# Designing an antibody Fv against BolA

The target is cell division protein BolA from Gammaproteobacteria: MNKPEIAPIDHADITQRIVEQLPGAEVDVEGEDCNATVTVISDRFEGLASVKRQQMVLAGFADVLASGRLHALSVKPYTLAEWNERHTNLVQISL

Starting Fv (chains H: and L:, each numbered sequentially; unprefixed residues are the target's): VH: EVQLVQSGAEVKKPGSSVKVSCKASGGSSIDLSVSWVRQAPGQGLEWMGGYDDNFDTTNYAQKFQGRVTITADESTSTAYMELSSLRSEDTAVYYCARQKDVVFSSDLTLKWLIDYWGQGTLVTVSS VL: DIQMTQSPSSLSASVGDRVTITCRASQSIGAALNWYQQKPGKAPKLLIYDASYLQSGVPSRFSGSGSGTDFTLTISSLQPEDFATYYCQQDYSLPLTFGQGTKLEIK

Computed backbone of the complex, before any changes:
Amino acid sequence: MNKPEIAPIDHADITQRIVEQLPGAEVDVEGEDCNATVTVISDRFEGLASVKRQQMVLAGFADVLASGRLHALSVKPYTLAEWNERHTNLVQISL
Amino acid sequence: EVQLVQSGAEVKKPGSSVKVSCKASGGSSIDLSVSWVRQAPGQGLEWMGGYDDNFDTTNYAQKFQGRVTITADESTSTAYMELSSLRSEDTAVYYCARQKDVVFSSDLTLKWLIDYWGQGTLVTVSS
Amino acid sequence: DIQMTQSPSSLSASVGDRVTITCRASQSIGAALNWYQQKPGKAPKLLIYDASYLQSGVPSRFSGSGSGTDFTLTISSLQPEDFATYYCQQDYSLPLTFGQGTKLEIK
């Protein structure tokens, strides 16, 4: 008998977890299955190094990473000012 | 669909410099994070360094420290690698590749995953 | 720097064979090990990441295993398009380092 597969975390749950960590954040979730890339816009990142910003977002995901409901998470953390500056200068950047 | 398109092949003299470009196109992304990897003829792959657009940081392999400069121009969606003081042993194909900041369930530390590669740029250094 | 040593350096096999390539790290790297395929004149292509996870679009005959210092790439039933050079690569720490490669040739 095959064991049931672990259900991937859904995008709504990802968004909710981030907003609980960072009230007022704007969140975009991309990805399929157990892999996600999140863009997080929050002025709570102001003055913080990128490592600290990553840690703030990751804090809400320890359990789902441990269980395998989320296998890989990429975080793109911006302040609103940083986000606006990048979109003013960016037309097509795809990596 | 993500595409990385590099500048064309170059022939250089010893002692000169080369600057290879890597233009990102397709898909949807505001992240211009790339690694640079070279491959001498008939040899393996050697990481030279990378730019992390999320951290606005650059890291170089110690072997290339002082000779390599990695930059990015967001207005043109283009990354660059410049290698100076060229020698014949610098003859190689130079690749740019997309670099992702990823945390995996296996150990929860930040990794630089290299997942998509440009077509490569042959740089030949000869007299 | 973390040294990555692949075995064998080259290998001849027939279509339909099961092929195993190994990679050893000079220190423990947990599961921070990726596998790439490179065909002549082409850029490398990511096959396996985090030791055992298949990149999107890669056929299921490819699999990876291992943790710590010893890792294995397996092709369960070799196909004509699988003749290439295979590289392991660690992303545990900078500088990123590759194995020397394993050339897989048709018998």
């Amino acid at each position: 008998m095959n064991k049931p597969e672990i259900a991937p975390i859904d995008h709504a749950d990802i968004t909710q977890r981030i907003v609980e960590q960072l009230p007022g954040a704007e969140v975009d979730v991309e990805g399929e299955d157990c892999n996600a890339t999140v863009t997080v816009i929050s002025d709570r990142f102001e003055g913080l190094a990128s490592v600290k910003r990553q840690q703030m977002v990751l804090a809400g995901f320890a359990d789902v990473l441990a269980s395998g409901r989320l296998h890989a998470l990429s975080v793109k953390p911006y302040t609103l000012a940083e986000w606006n500056e990048r979109h003013t200068n960016l037309v097509q950047i795809s990596l | 669909e993500v595409q990385l398109v590099q500048s064309g092949a170059e022939v250089k003299k010893p002692g000169s410099s080369v600057k290879v470009s890597c233009k990102a196109s397709g898909g949807s992304s505001i992240d211009l994070s790339v690694s640079w990897v070279r491959q001498a003829p008939g040899q393996g792959l050697e990481w030279m360094g990378g730019y992390d657009d999320n951290f606005d940081t650059t890291n170089y392999a110690q072997k290339f420290q002082g000779r390599v400069t990695i930059t990015a121009d967001e207005s043109t969606s283009t990354a660059y690698m410049e290698l100076s003081s060229l020698r014949s042993e610098d003859t190689a194909v130079y690749y740019c590749a997309r670099q992702k900041d990823v945390v995996f369930s296996s150990d929860l530390t930040l990794k630089w995953l290299i997942d998509y590669w440009g077509q490569g740029t042959l740089v030949t250094v000869s007299s | 720097d973390i040294q990555m040593t692949q075995s064998p350096s080259s290998l001849s096999a027939s279509v339909g064979d099961r092929v195993t390539i190994t990679c050893r790290a000079s220190q423990s790297i947990g599961a921070a090990l990726n596998w790439y395929q490179q065909k002549p004149g082409k850029a490398p292509k990511l096959l396996i990441y985090d030791a055992s996870y298949l990149q999107s679009g890669v056929p299921s005959r490819f699999s990876g295993s291992g943790s710590g210092t010893d890792f294995t790439l397996t092709i369960s039933s070799l196909q004509p398009e699988d003749f290439a050079t295979y590289y392991c690569q660690q992303d545990y720490s900078l500088p990123l380092t590759f194995g020397q490669g394993t050339k897989l040739e048709i018998k």

Every structure here, and every gain, loss or tie, is computed rather than measured.

## H:Gly26→Asp + H:Ser29→Gly + H:Phe55→Gln

Problem: In CDR-H1, H:Gly26 has no stable contact and H:Ser29 grazes Lys76. In CDR-H2, H:Phe55 rests against Ser50, Val51 and Gln54. Is predicted binding diminished in this variant?

Solution: No, it is about the same, so the starting Fv remains the working design. The pose shifts, H:Gln55 keeps only Val51, and H:Asp101 gains a hydrogen bond to Gln54. Losses and gains may cancel.

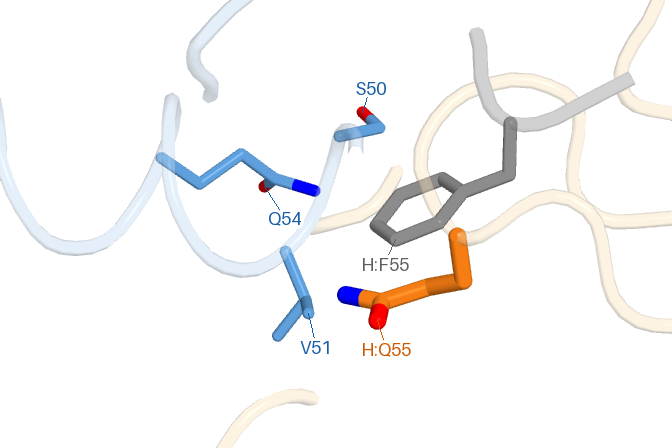
H:Phe55→Gln beside Ser50, Val51 and Gln54, with the old side chain gray, the new one orange and target residues blue. These views use one predicted model apiece and draw its polar contacts as dashes; the text counts only contacts that most of the models share.

## H:Asn54→Leu

Problem: H:Asn54 in CDR-H2 makes a backbone hydrogen bond with Ser50. Does the modelled variant hold the target more tightly?

Solution: Seemingly yes, and it becomes the working design. In a shifted pose, leucine keeps that bond and packs against Pro77 and Tyr78. Covering these rings with a medium-sized nonpolar side chain probably explains the gain.

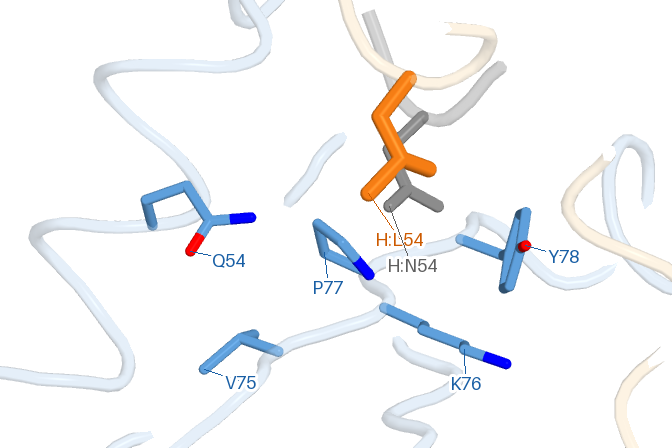
H:Asn54→Leu beside Lys76, Pro77 and Tyr78.

## H:Leu54→Trp + L:Ser52→Ala + L:Ser56→Tyr

Problem: H:Leu54 touches Ser50, Pro77 and Tyr78. In CDR-L2, L:Ser52 brushes Asn2 and L:Ser56 hydrogen-bonds to Glu32. Would these substitutions be expected to mature affinity?

Solution: No, predicted affinity erodes, and they are dropped. Tryptophan packs more widely but lacks the Ser50 hydrogen bond, L:Ala52 loses contact, and L:Tyr56 only leans on Glu32. The extra bulk may not repay the lost hydrogen bonds.

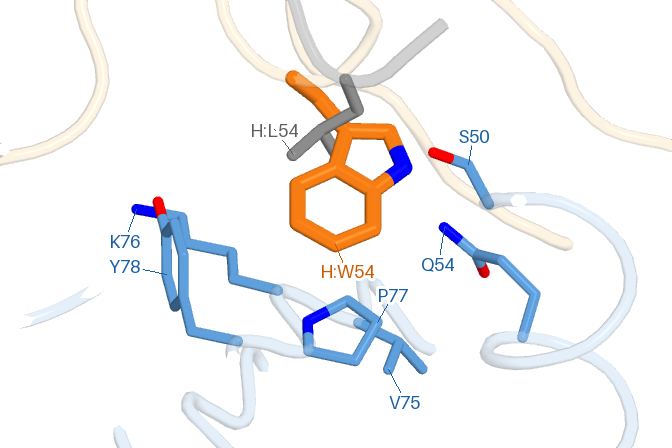
H:Leu54→Trp beside Ser50, Lys76, Pro77 and Tyr78.

## H:Phe104→Tyr + H:Ser106→Gly + H:Leu108→Pro

Problem: In CDR-H3, H:Phe104 touches Ala72, H:Leu108 touches Leu65, and H:Ser106 has no lasting partner. Is the binder predicted to bind better with these substitutions?

Solution: Yes, better, and all three carry forward. H:Tyr104 reaches His71 as well as Ala72, and H:Asp31 gains a salt bridge to Lys76. Glycine and proline make no stable contact but may favor a useful loop shape. Their contributions cannot be separated from tyrosine's.

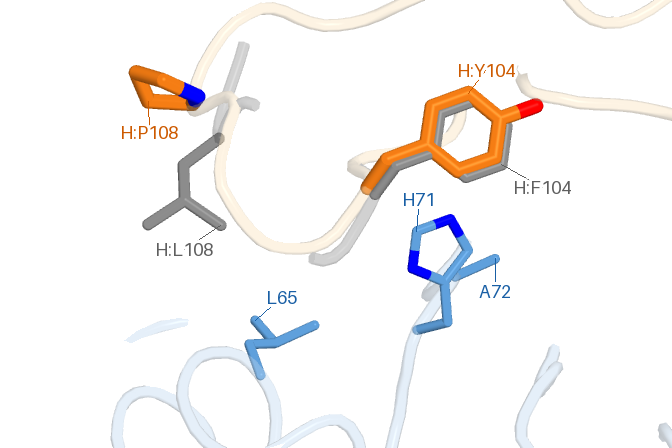
H:Phe104→Tyr + H:Leu108→Pro near Leu65, His71 and Ala72.

## H:Phe55→Asn + H:Leu110→Ile + L:Ala31→Arg + L:Asp91→Leu

Problem: H:Phe55 covers Ser50 and Val51, while H:Leu110 in CDR-H3 grazes Gln54. L:Ala31 (CDR-L1) and L:Asp91 (CDR-L3) make no stable contact. Claim: this candidate is a better predicted binder than the working design. Agree or disagree?

Solution: Agree, and it takes over. The pose shifts: H:Asn55 only brushes Ser50, but H:Ile110 packs against Val51 and Gln54. H:Asp101 gains a hydrogen bond to Gln54, and H:Ser105 one to the Leu65 backbone. Together these may outweigh losses such as the Ser50 bond of H:Leu54. Neither light-chain substitution adds a contact.

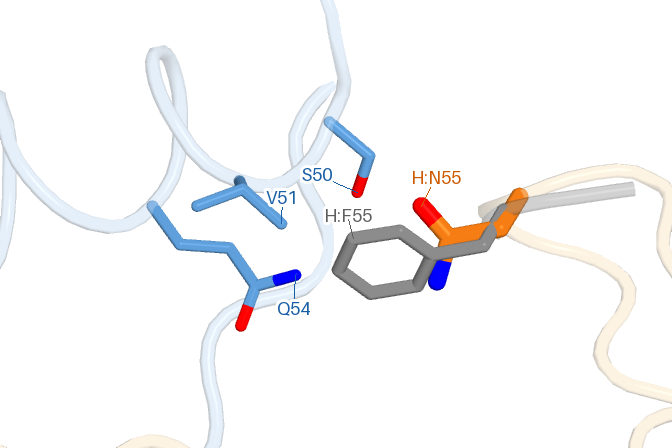
H:Phe55→Asn beside Ser50, Val51 and Gln54.

## H:Ile30→Leu + H:Ser105→Tyr + L:Ser56→Thr

Problem: H:Ile30 in CDR-H1 contacts Tyr78, Trp83, Arg86 and His87. H:Ser105 in CDR-H3 hydrogen-bonds to the Leu65 and His71 backbones, and L:Ser56 to Glu32 and Asp33. Does predicted binding improve on the working design?

Solution: No, it declines, and the candidate is set aside. H:Leu30 keeps only Trp83 and His87, H:Tyr105 trades the Leu65 bond for packing, and L:Thr56 loses both acidic partners. Even similar side chains seem unable to reproduce the original fit.

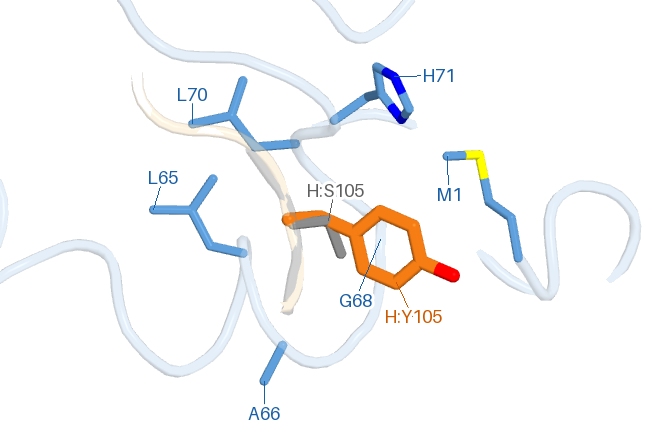
H:Ser105→Tyr beside Leu65, Gly68 and His71.

## H:Lys111→Gln

Problem: H:Lys111 in CDR-H3 has no stable target contact. Is computed binding diminished in this variant?

Solution: No, it is essentially unchanged, and lysine stays. Glutamine finds no partner either, so this charge probably matters little.

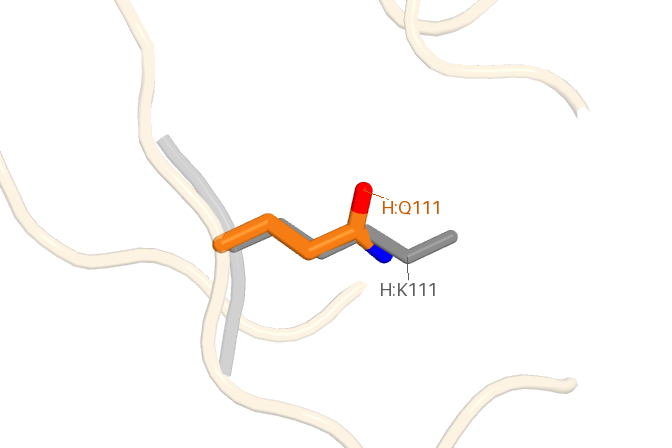
H:Lys111→Gln, with no target residue close enough to draw.

## H:Leu32→Arg + H:Val103→Gly + H:Tyr104→Phe + H:Leu113→Asn

Problem: H:Leu32 in CDR-H1 has no regular partner. In CDR-H3, H:Val103 packs against Leu58 and pairs backbones with Leu73, H:Tyr104 touches Ala72, and H:Leu113 grazes Asn35. Does the modelled variant grip more tightly?

Solution: Seemingly not; its grip loosens greatly, and it is discarded. No reliable pose emerges, so the new contacts are unknown. Glycine may remove a nonpolar anchor and loosen the paired backbone, but the other substitutions could share responsibility.

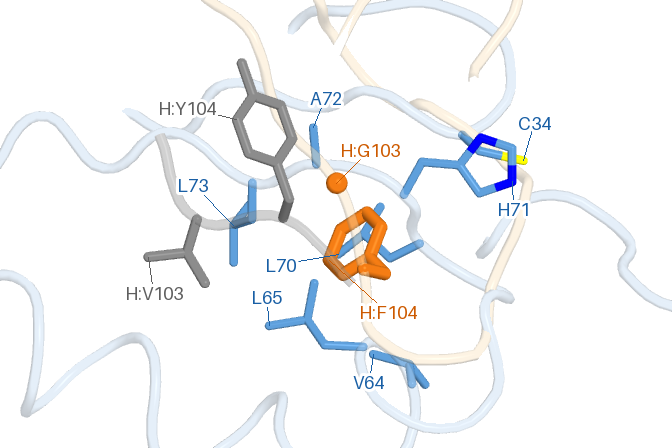
H:Tyr104→Phe + H:Val103→Gly, overlaid on the earlier design's pose near His71, Ala72 and Leu73.

## L:Gly30→Ser

Problem: L:Gly30 in CDR-L1 makes no stable contact. Would serine be expected to mature affinity?

Solution: No, predicted affinity stays flat, and glycine remains. Serine's hydroxyl apparently has nothing on the target to reach.

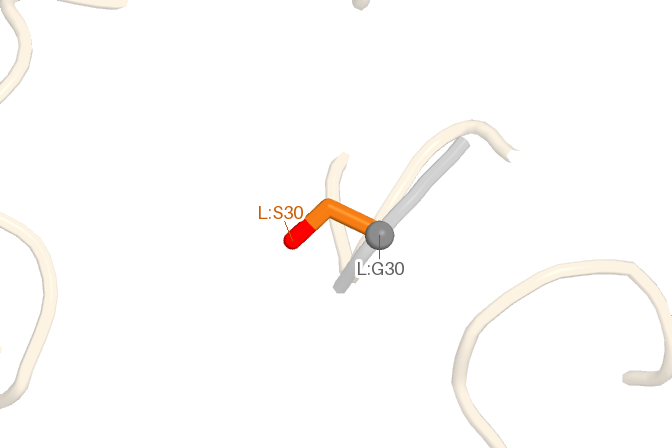
L:Gly30→Ser, with no target residue near enough to show.

## H:Ile110→Ala + L:Tyr49→Lys + L:Tyr53→Leu

Problem: H:Ile110 covers Val51 and Gln54. Framework residue L:Tyr49 skims Asn35, His71 and Ala72, while L:Tyr53 in CDR-L2 rests on His71. Is the binder predicted to bind better with these substitutions?

Solution: No, far worse, so the working design stands. H:Ala110 only grazes Gln54, and L:Leu53 only grazes His71. L:Lys49 hydrogen-bonds to Asn35, which probably cannot offset weaker packing at both patches.

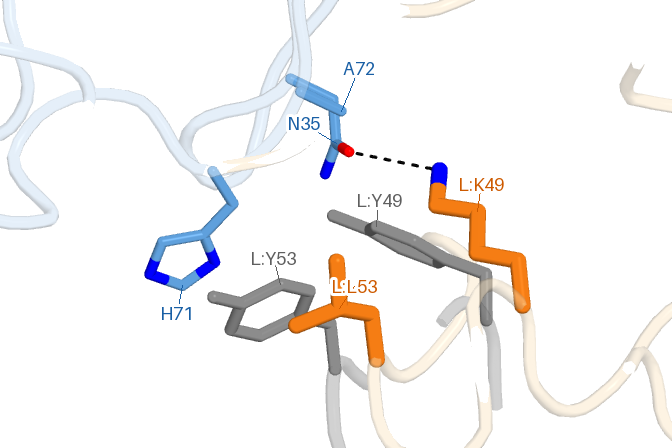
L:Tyr49→Lys + L:Tyr53→Leu near Asn35, His71 and Ala72.

## H:Asp53→Glu + H:Leu54→Tyr + H:Val103→Leu

Problem: H:Asp53 in CDR-H2 forms a salt bridge with Arg86. H:Leu54 covers Lys76, Pro77 and Tyr78, and H:Val103 contacts Leu58 and Leu73. Claim: this candidate is a better predicted binder. Agree or disagree?

Solution: Disagree; it is far worse and is not kept. H:Tyr54 adds hydrogen bonds to Arg53, Pro77 and Arg86, and H:Leu103 also reaches Gln54. However, Arg86 loses its salt bridges to both H:53 and framework residue H:Glu74. The longer side chains may disturb that charge pairing.

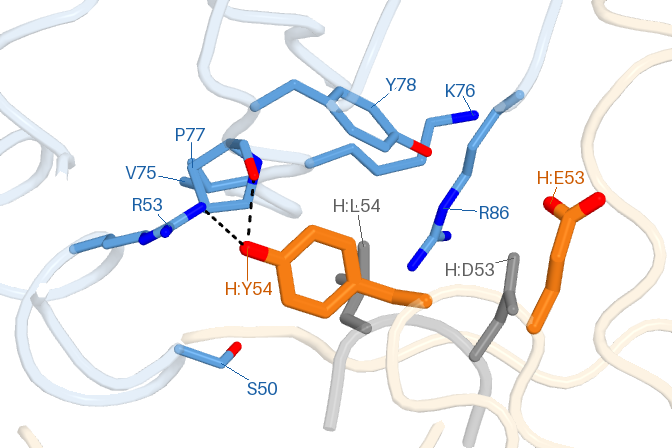
H:Leu54→Tyr + H:Asp53→Glu near Arg53, Pro77, Tyr78 and Arg86.

## H:Asp31→Glu

Problem: H:Asp31 in CDR-H1 packs against Lys76 and forms a salt bridge with it. Does predicted binding improve with glutamate?

Solution: No, it is on a par, and aspartate stays. Glutamate only brushes Lys76, but a new hydrogen bond from H:Ser29 to that lysine may compensate.

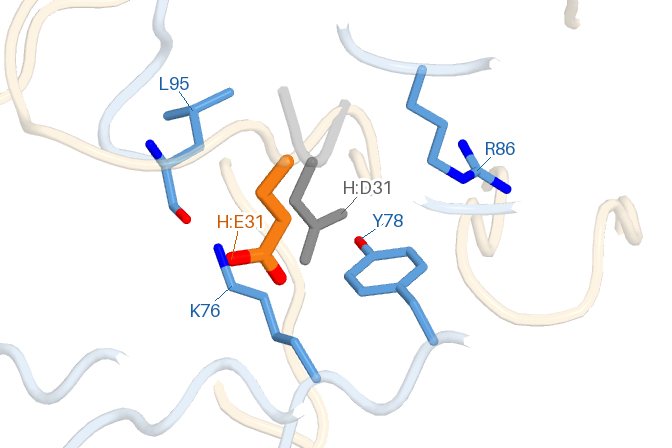
H:Asp31→Glu near Lys76, Tyr78 and Arg86.

## H:Asp101→Phe + H:Val102→Thr + H:Ser105→Arg + L:Tyr53→Ser

Problem: In CDR-H3, H:Asp101 hydrogen-bonds to Gln54 and Ser74, H:Val102 touches Ala72, and H:Ser105 bonds to Leu65 and His71. L:Tyr53 also rests on His71. Is predicted binding diminished in this variant?

Solution: Yes, greatly, and it is dropped. H:Phe101 loses Gln54, H:Thr102 exchanges Ala72 packing for a Ser74 hydrogen bond, H:Arg105 loses Leu65, and L:Ser53 leaves His71. The backbone bonds to Ser74 and His71 survive, suggesting that they are insufficient without suitable side chains.

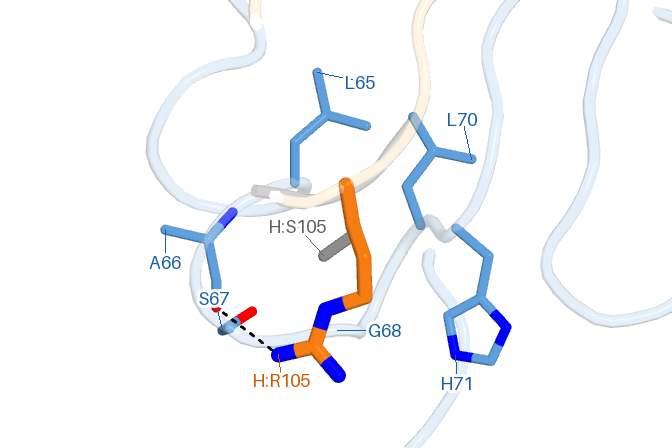
H:Ser105→Arg beside Leu65, Gly68 and His71.

## H:Ser28→Val + H:Asp53→Gly + H:Tyr104→Arg + L:Tyr49→Ala

Problem: H:Ser28 in CDR-H1 hydrogen-bonds to Glu30, and H:Asp53 pairs with Arg86. H:Tyr104 touches Ala72, while L:Tyr49 skims Asn35, His71 and Ala72. Does the modelled variant hold on more tightly?

Solution: Seemingly not; its grip loosens, and the working design stands. H:Val28 trades Glu30 for Ile93, both Arg86 salt bridges vanish, H:Arg104 makes only glancing contacts, and L:Ala49 loses touch. Lost charge pairing and thinner packing around Ala72 are plausible causes.

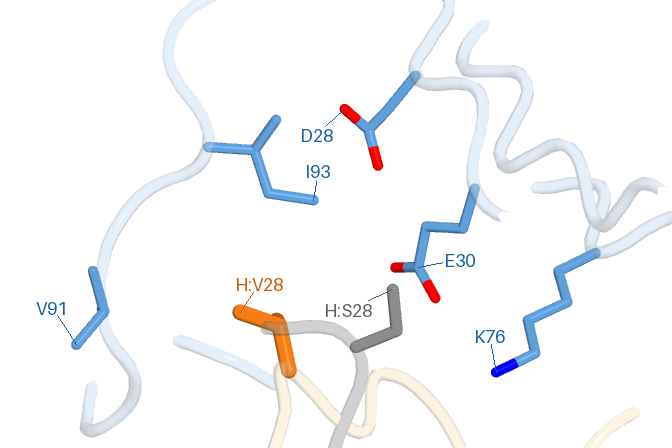
H:Ser28→Val near Glu30 and Ile93.

## H:Ser28→Ile + H:Ile30→Arg + H:Asn55→Tyr + H:Asp101→Asn

Problem: H:Ser28 bonds to Glu30, and H:Ile30 packs against Tyr78, Trp83 and His87. H:Asn55 brushes Ser50, and H:Asp101 engages Gln54 and Ser74. Would these substitutions be expected to mature affinity?

Solution: No, predicted affinity erodes sharply, and none is kept. H:Ile28 loses Glu30, H:Asn101 loses Gln54, and H:Arg30 gives up Tyr78 and His87 despite bonding to the Arg86 backbone. Packing by H:Tyr55 on Ser50 and Val51 apparently cannot make up for this.

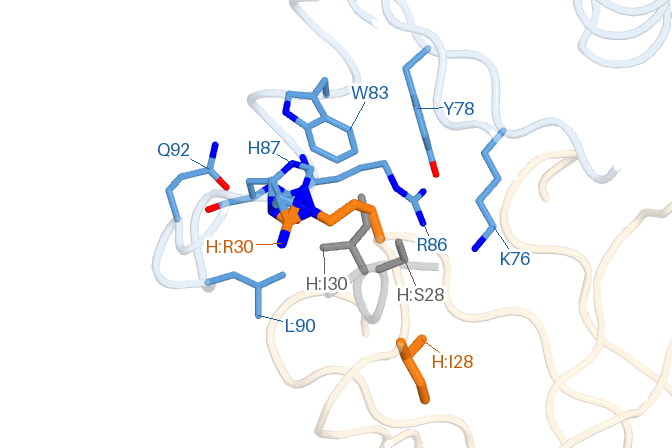
H:Ile30→Arg + H:Ser28→Ile near Tyr78, Trp83, Arg86 and His87.

## What BolA wants from a binder

The best design carries H:Asn54→Leu + H:Phe55→Asn + H:Phe104→Tyr + H:Ser106→Gly + H:Leu108→Pro + H:Leu110→Ile + L:Ala31→Arg + L:Asp91→Leu. It is predicted to bind far better than the starting Fv, with moderate confidence in the interface.

Final sequence: VH: EVQLVQSGAEVKKPGSSVKVSCKASGGSSIDLSVSWVRQAPGQGLEWMGGYDDLNDTTNYAQKFQGRVTITADESTSTAYMELSSLRSEDTAVYYCARQKDVVYSGDPTIKWLIDYWGQGTLVTVSS VL: DIQMTQSPSSLSASVGDRVTITCRASQSIGRALNWYQQKPGKAPKLLIYDASYLQSGVPSRFSGSGSGTDFTLTISSLQPEDFATYYCQQLYSLPLTFGQGTKLEIK

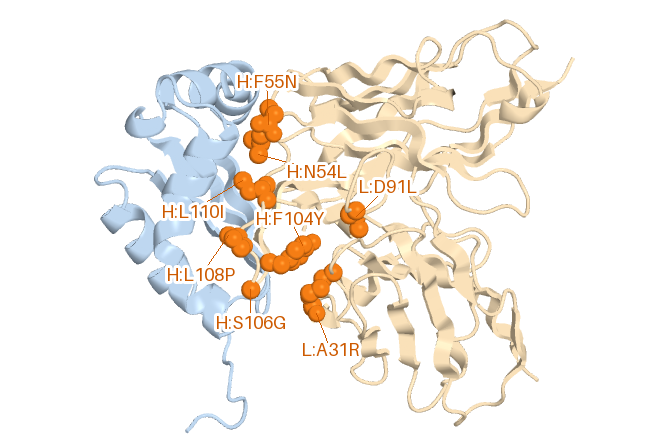
The final complex, with the target pale blue, the binder pale orange and side chains that differ from the start as orange spheres.

The predictions favor a CDR-H3 that runs along the target's His71 to Ser74 stretch, hydrogen-bonding through its backbone. They favor medium-sized nonpolar side chains at H:Val102 against Ala72, H:Val103 against Leu58, H:Ile110 against Val51 and Gln54, H:Ile30 against Tyr78, Trp83 and His87, and H:Leu54 against Pro77 and Tyr78. Only the last is supported by a single substitution; the others are inferred from contacts and combined changes.

Aromatic rings appear to suit H:104 and L:53, beside Ala72 and His71. Acidic H:Asp53 and H:Glu74 suit Arg86, while H:Asp101 suits Gln54. Small serines at H:28, H:105 and L:56 supply hydrogen bonds to Glu30, the Leu65 backbone, and Glu32 and Asp33, respectively.

The predictions disfavor candidates that strip the nonpolar anchors, break the Arg86 salt bridges, enlarge those serines or put large rings at H:54. The single substitutions at H:31, H:111 and L:30 bring no predicted benefit.